# Mutations in a minibinder against RhiB

A proline on a helix of the target is the most distinctive residue of this site, surrounded in the starting complex by leucine, phenylalanine and isoleucine side chains from the binder. The target is the rhizosphere induced protein RhiB from Flavobacteriaceae, and the binder is a three-helix minibinder of 66 residues.

Target sequence: MIPTFTNFNSDTPVGAIISYAGIISTPVSSPPDTAQVYTAAKSETGITNNIEGYGWMVCDGRLLYCRAYPELFQALGFLYSLEGEPTDVNDNLPADQQFRIPDYRGYFLRGSSGSSENDPDFDKRTLVNQKEPTATNLNKIGSVQEDTLQEHKHQYSKASKPTSPVQPGSTPVPLAVDTPDLTGGATSAIDANPINGNVRISLETRPKNMYVNYLIKYAYVR

Starting binder sequence: GDDDEDSPEVQALVREFARAYRAWQDGEGDPLENWANVLAVLDRIYDKEPKWSAFLSAIDRGHALL

All structures and outcomes here are computed, not measured, and real binding may differ. Each variant is made from, and compared with, the best design so far, called the incumbent.

## Around the target's Arg67, Pro70 and Glu71

F17Y adds a hydroxyl to binder Phe17, which grazes target Glu71 from helix 1. In this variant, the binder's predicted hold on the target is weaker. Tyr17 hydrogen-bonds to Glu71, but among other changes binder Trp35 loses its hydrogen bond to target Tyr69, so the new bond may cost more than it returns.

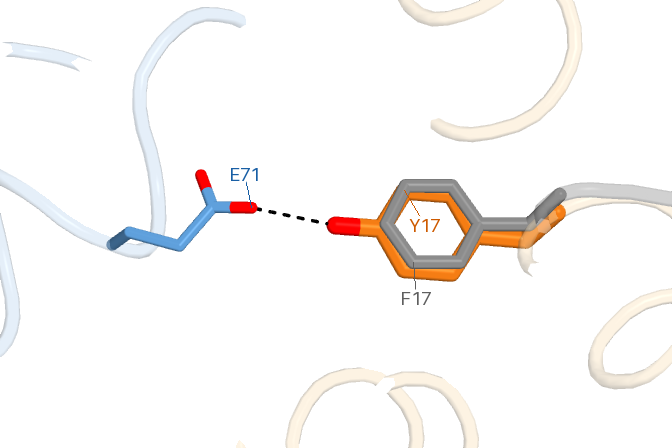
F17Y beside target Glu71, with the old side chain gray, the new one orange and target residues blue. Here and below, any dashes link polar atoms that lie close in one sampled model; the text follows the consensus of the predictions, so the two can differ.

F55R puts a charge in binder helix 3, where Phe55 rests against target Arg67 and Pro70. Bearing this mutation, the binder is predicted to bind far less strongly. Arg55 only brushes target Ala95, probably because a flexible cation replaces a flat ring poorly next to another arginine.

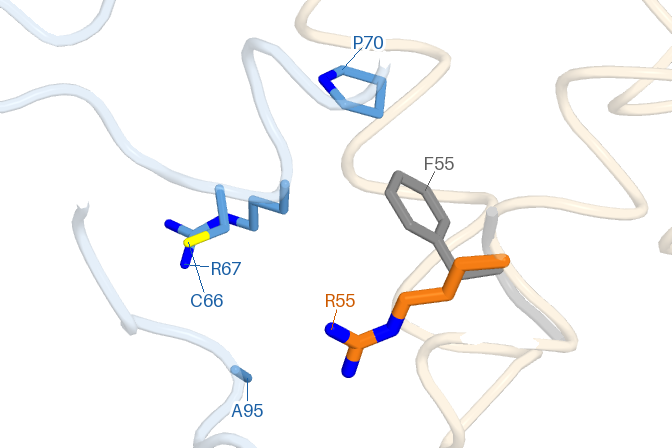
F55R with target Cys66, Arg67, Pro70 and Ala95.

L42I moves the side-chain branch of binder Leu42, a helix 2 residue lying on target Ala68 and Pro70. Computed binding falls sharply against the incumbent. Ile42 keeps only Pro70, and binder Tyr21 loses its hydrogen bond to target Glu71. Since hydrophobicity hardly changes, shape is the likely cause.

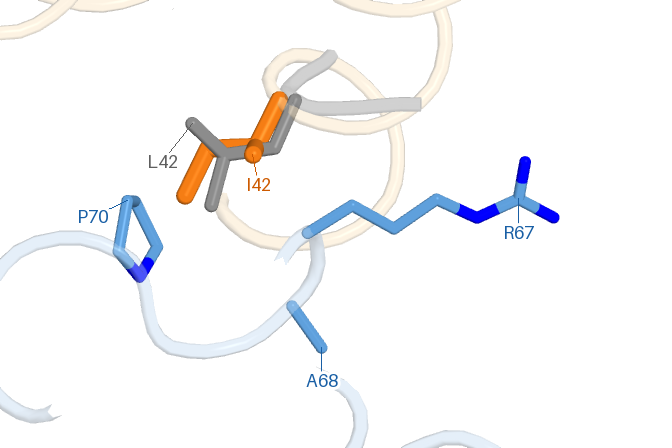
L42I with target Arg67, Ala68 and Pro70.

F55L exchanges the binder ring that covers target Arg67 and Pro70 for a smaller aliphatic group. Judged against the incumbent, it confers greatly diminished predicted binding. Leu55 scarcely reaches Arg67, and, as with F55R, binder Leu42 comes off target Ala68. The position appears to need the breadth of a ring as well as nonpolar character.

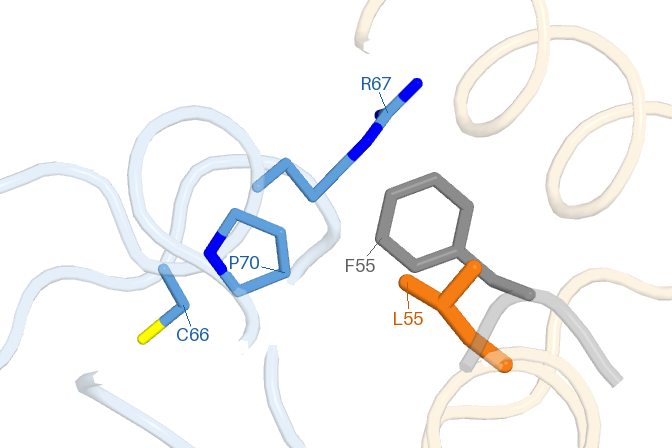
F55L with target Cys66, Arg67 and Pro70.

## Between the target's Arg67 and Ala95

Y46T shortens binder Tyr46, which leans from helix 2 onto target Arg67 and Ala95. The expectation is that it weakens binding severely. The variant cannot be placed reliably on the target, so its contacts are unknown; threonine may simply be too small to span this surface.

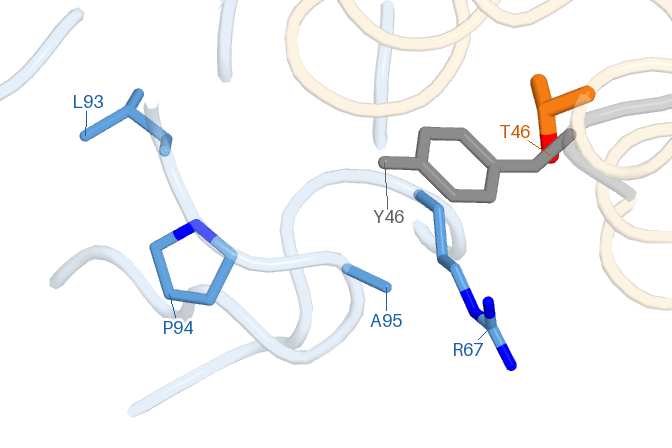
Y46T laid onto the earlier design's pose, with target Arg67, Leu93, Pro94 and Ala95.

Y46F removes only the hydroxyl from that same tyrosine over target Arg67 and Ala95. In this variant the modelled hold is stronger, and it becomes the incumbent. Phe46 keeps the same partners, so the contacts do not explain the gain. One possibility is that the ring does the packing while the hydroxyl is costly to strip of water.

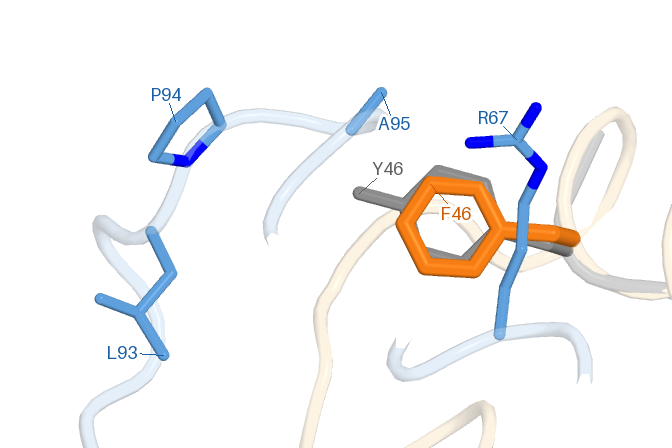
Y46F with target Arg67, Leu93, Pro94 and Ala95.

## Binder helix 1 and the target's C-terminus

Q25R alters binder Gln25, which hydrogen-bonds to the backbone of target Tyr220 and lies along Val221 and Arg222. With this mutation, the binder is expected to bind much less strongly. Arg25 retains only Val221. Binder Asp26 loses its salt bridge to target Arg222, and binder Tyr21 its bond to target Glu71. Loss of the amide and repulsion from Arg222 plausibly both contribute.

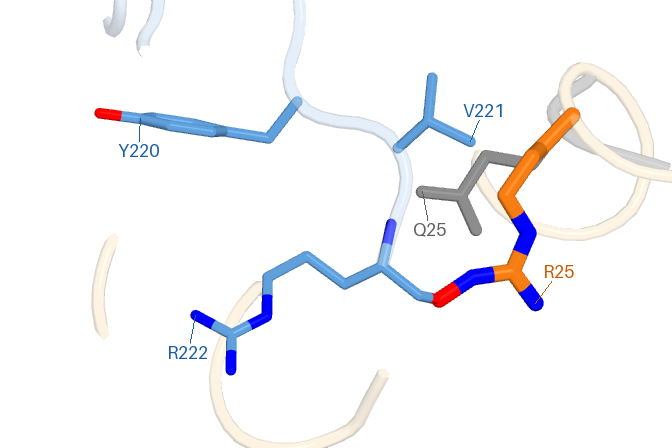
Q25R with target Tyr220, Val221 and Arg222.

F17Y, now made alongside Phe46, again modifies the binder ring at the edge of target Glu71. Predicted binding is about level with the incumbent, which is retained. The pose shifts: Tyr17 bonds to Glu71 and meets target Val221, while binder Tyr21 and Trp24 lose their hydrogen bonds to the target. Gains and losses seem to cancel.

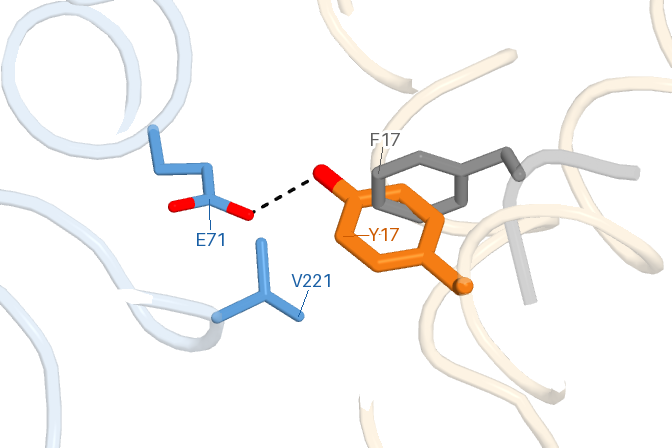
F17Y with target Glu71 and Val221, the old binder laid onto the new pose.

Q25M replaces the binder amide that bonds to the target's Tyr220 backbone with a nonpolar chain of similar length. Relative to the incumbent, it confers no clear change in computed binding and is not kept. Met25 lies against target Tyr220, Val221 and Arg222 in a shifted pose, and binder Trp24 moves its hydrogen bond from the backbone of target Gly53 to that of Tyr220. This rearrangement may compensate for the missing amide.

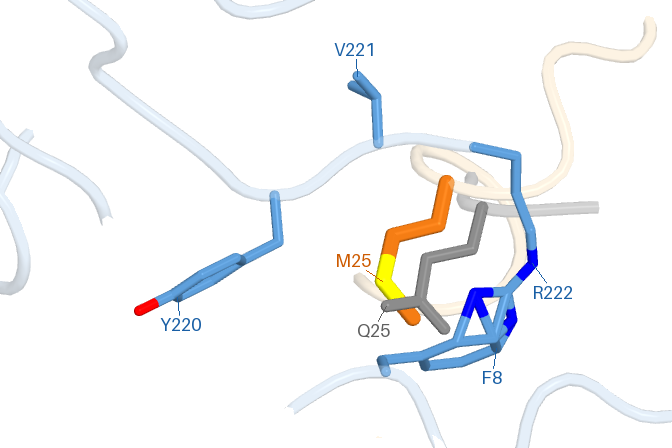
Q25M with target Phe8, Tyr220, Val221 and Arg222.

Q25D places a shorter, acidic side chain where binder Gln25 meets target Tyr220 through Arg222. It is expected to weaken binding. Asp25 touches Val221 and bonds to the backbone of Arg222 instead of Tyr220, while the binder's Asp26 salt bridge and the bond from its Tyr21 to target Glu71 disappear. A complementary charge apparently cannot replace glutamine's reach and hydrogen-bond donor.

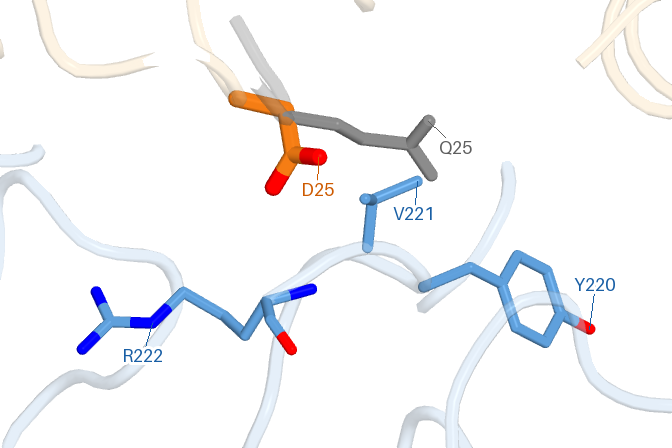
Q25D with target Tyr220, Val221 and Arg222.

## Binder helix 2 and the neighbouring end of helix 1

L39V trims binder Leu39, which contacts target Thr45 and Ala68 from helix 2. In this variant the predicted hold is stronger, so the incumbent now carries Y46F and L39V. Val39 keeps only Ala68, binder Tyr21 settles against target Glu71, and binder Phe55 leaves target Pro70. The smaller residue may let the helices seat better, although the contacts give no clear explanation.

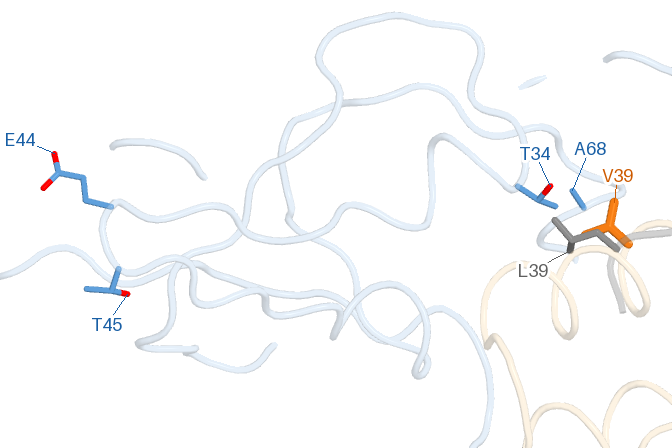
L39V with target Thr34, Glu44, Thr45 and Ala68.

Q25R is applied to this new incumbent, where binder Gln25 still bonds to the target's Tyr220 backbone. Bearing arginine, the binder is predicted to bind less strongly. Arg25 touches target Val221 and Arg222 but lacks the backbone bond. No other contacts are lost this time, which suggests a local penalty.

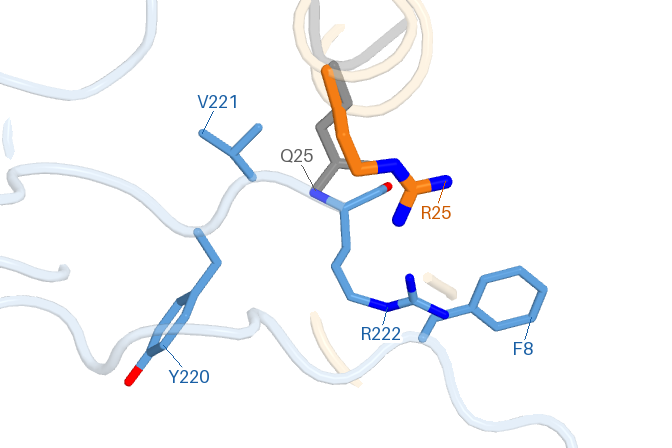
Q25R with target Phe8, Tyr220, Val221 and Arg222.

D47E lengthens binder Asp47, a helix 2 residue with no lasting partner on the target. Computed binding is essentially flat, and the incumbent stands. Glu47 finds no partner either, and added packing of binder Asp43 on target Arg67 seems to matter little.

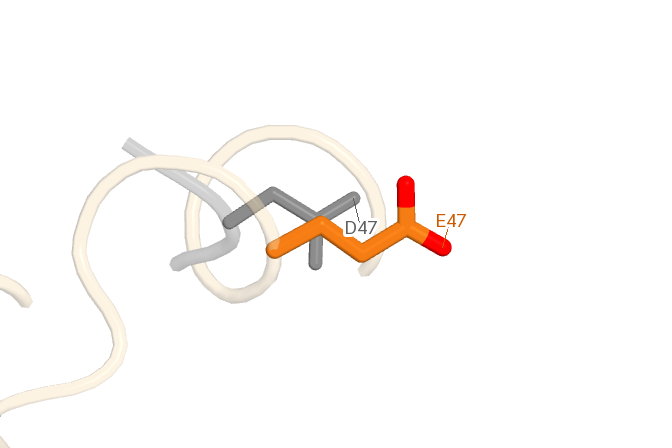
D47E, with no target residue near enough to draw.

L42V shortens the binder leucine on target Ala68 and Pro70. Against the incumbent, it confers much poorer predicted binding. Val42 only skims target Arg67 and Pro70, even though binder Phe55 regains Pro70. Together with L42I, this suggests that side chains branched next to the backbone cannot fill the space as leucine does.

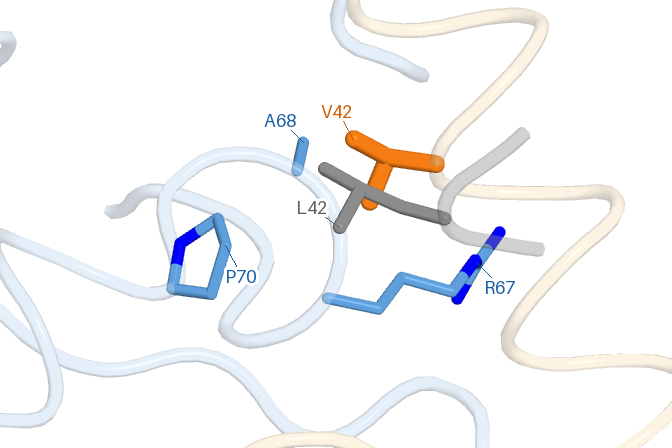
L42V with target Arg67, Ala68 and Pro70.

## Near the target's Tyr38 and Arg222

D30E extends binder Asp30, a loop residue in glancing contact with target Tyr38. It is expected to leave binding about unchanged and is not adopted. Glu30 makes no persistent contact, consistent with a peripheral position.

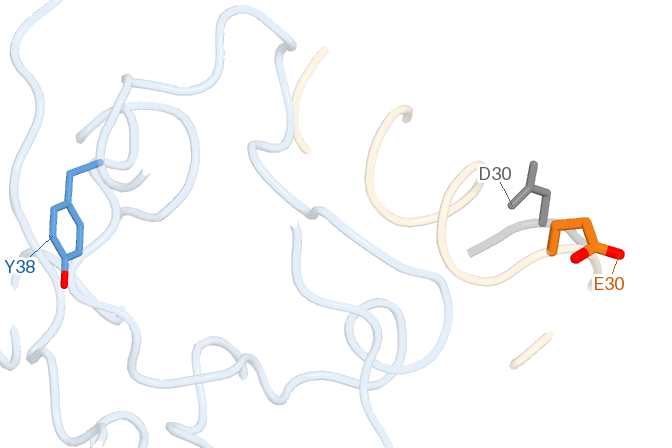
D30E with target Tyr38.

R22Y removes the charge of binder Arg22, which sits in helix 1 against the like-charged target Arg222. In this variant the modelled hold is much the same, and the incumbent stays. Tyr22 lies against Arg222 and hydrogen-bonds to it. The contacts do not explain why this apparently better pairing brings no gain.

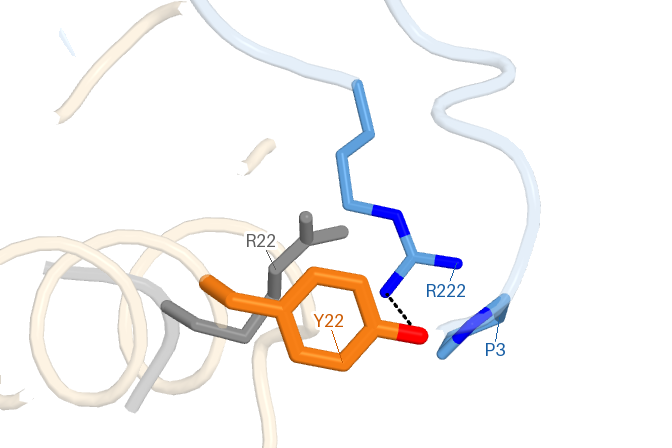
R22Y with target Pro3 and Arg222.

## Binder helix 3 and the target's Gln74

D60L substitutes a hydrophobic residue for binder Asp60, which lightly touches target Gln74. With leucine here, the binder is predicted to bind far less strongly. No dependable pose emerges, so contacts offer no explanation; the position may need a polar residue that faces water.

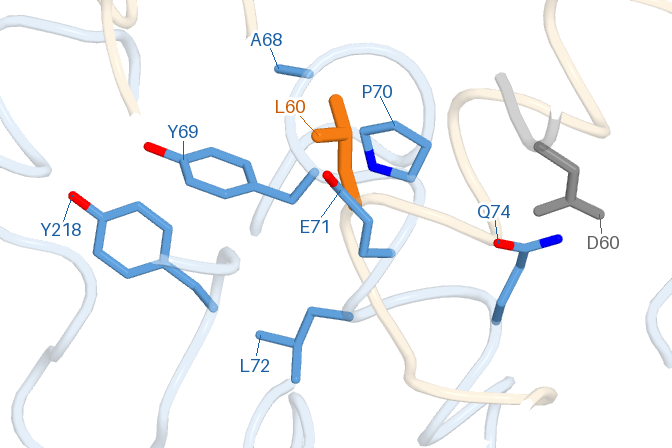
D60L laid onto the earlier design's pose, with target residues including Pro70, Glu71 and Gln74.

L56F enlarges binder Leu56, which rests on target Pro70 and Gln74. Predicted binding stays roughly level with the incumbent, and the mutation is not kept. Phe56 holds those partners and adds target Phe73, suggesting that there is room for a ring but little benefit from it.

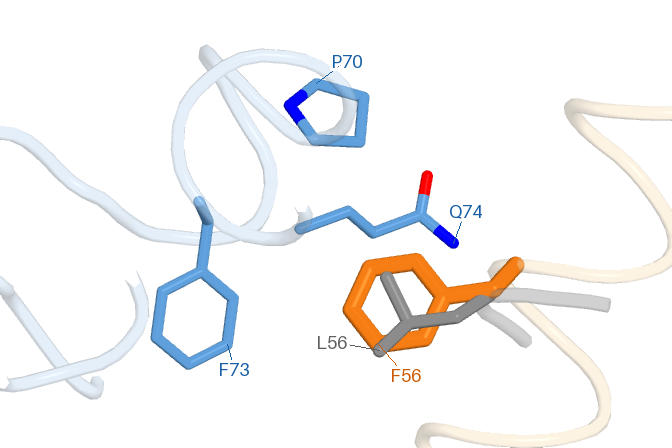
L56F with target Pro70, Phe73 and Gln74.

## The whole interface

The best design carries Y46F and L39V. Its predicted binding is far better than that of the starting design, and its interface is modelled with confidence.

Final binder sequence: GDDDEDSPEVQALVREFARAYRAWQDGEGDPLENWANVVAVLDRIFDKEPKWSAFLSAIDRGHALL

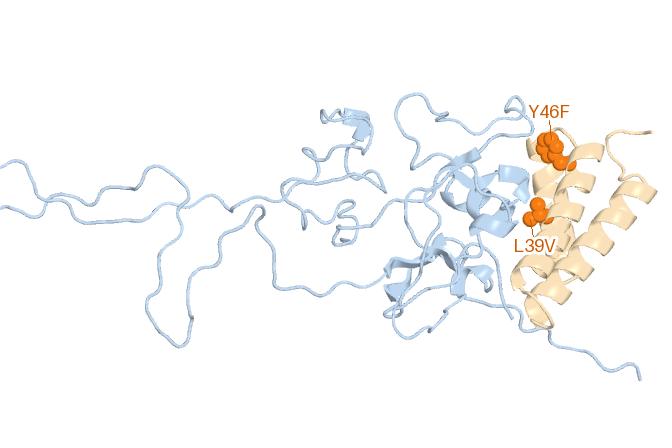
The final complex, with the target pale blue, the binder pale orange and the Y46F and L39V side chains as orange spheres.

The predictions favor a closely fitted nonpolar surface over target Arg67, Ala68, Pro70 and Ala95. On the binder, that means leucine at 42, phenylalanine at 46 and 55, valine over leucine at 39, and either leucine or phenylalanine at 56. Facing the target's C-terminus, they favor a long, neutral side chain at 25, glutamine or methionine.

Several unmutated binder residues also carry the modelled interface, though their requirements are untested. Tyr21, Trp24, Trp35 and Trp52 supply aromatic packing, Asp26 and Asp43 pair with target Arg222 and Arg67, and Ser53 and His63 hydrogen-bond to target Asp91 and Glu71.

The predictions disfavor losing the ring at binder position 46 or 55, β-branching at 42, either charge at 25, and leucine in place of Asp60. New hydrogen bonds from binder positions 17 and 22 bring no computed gain, so this target appears to reward side-chain fit more than added contacts.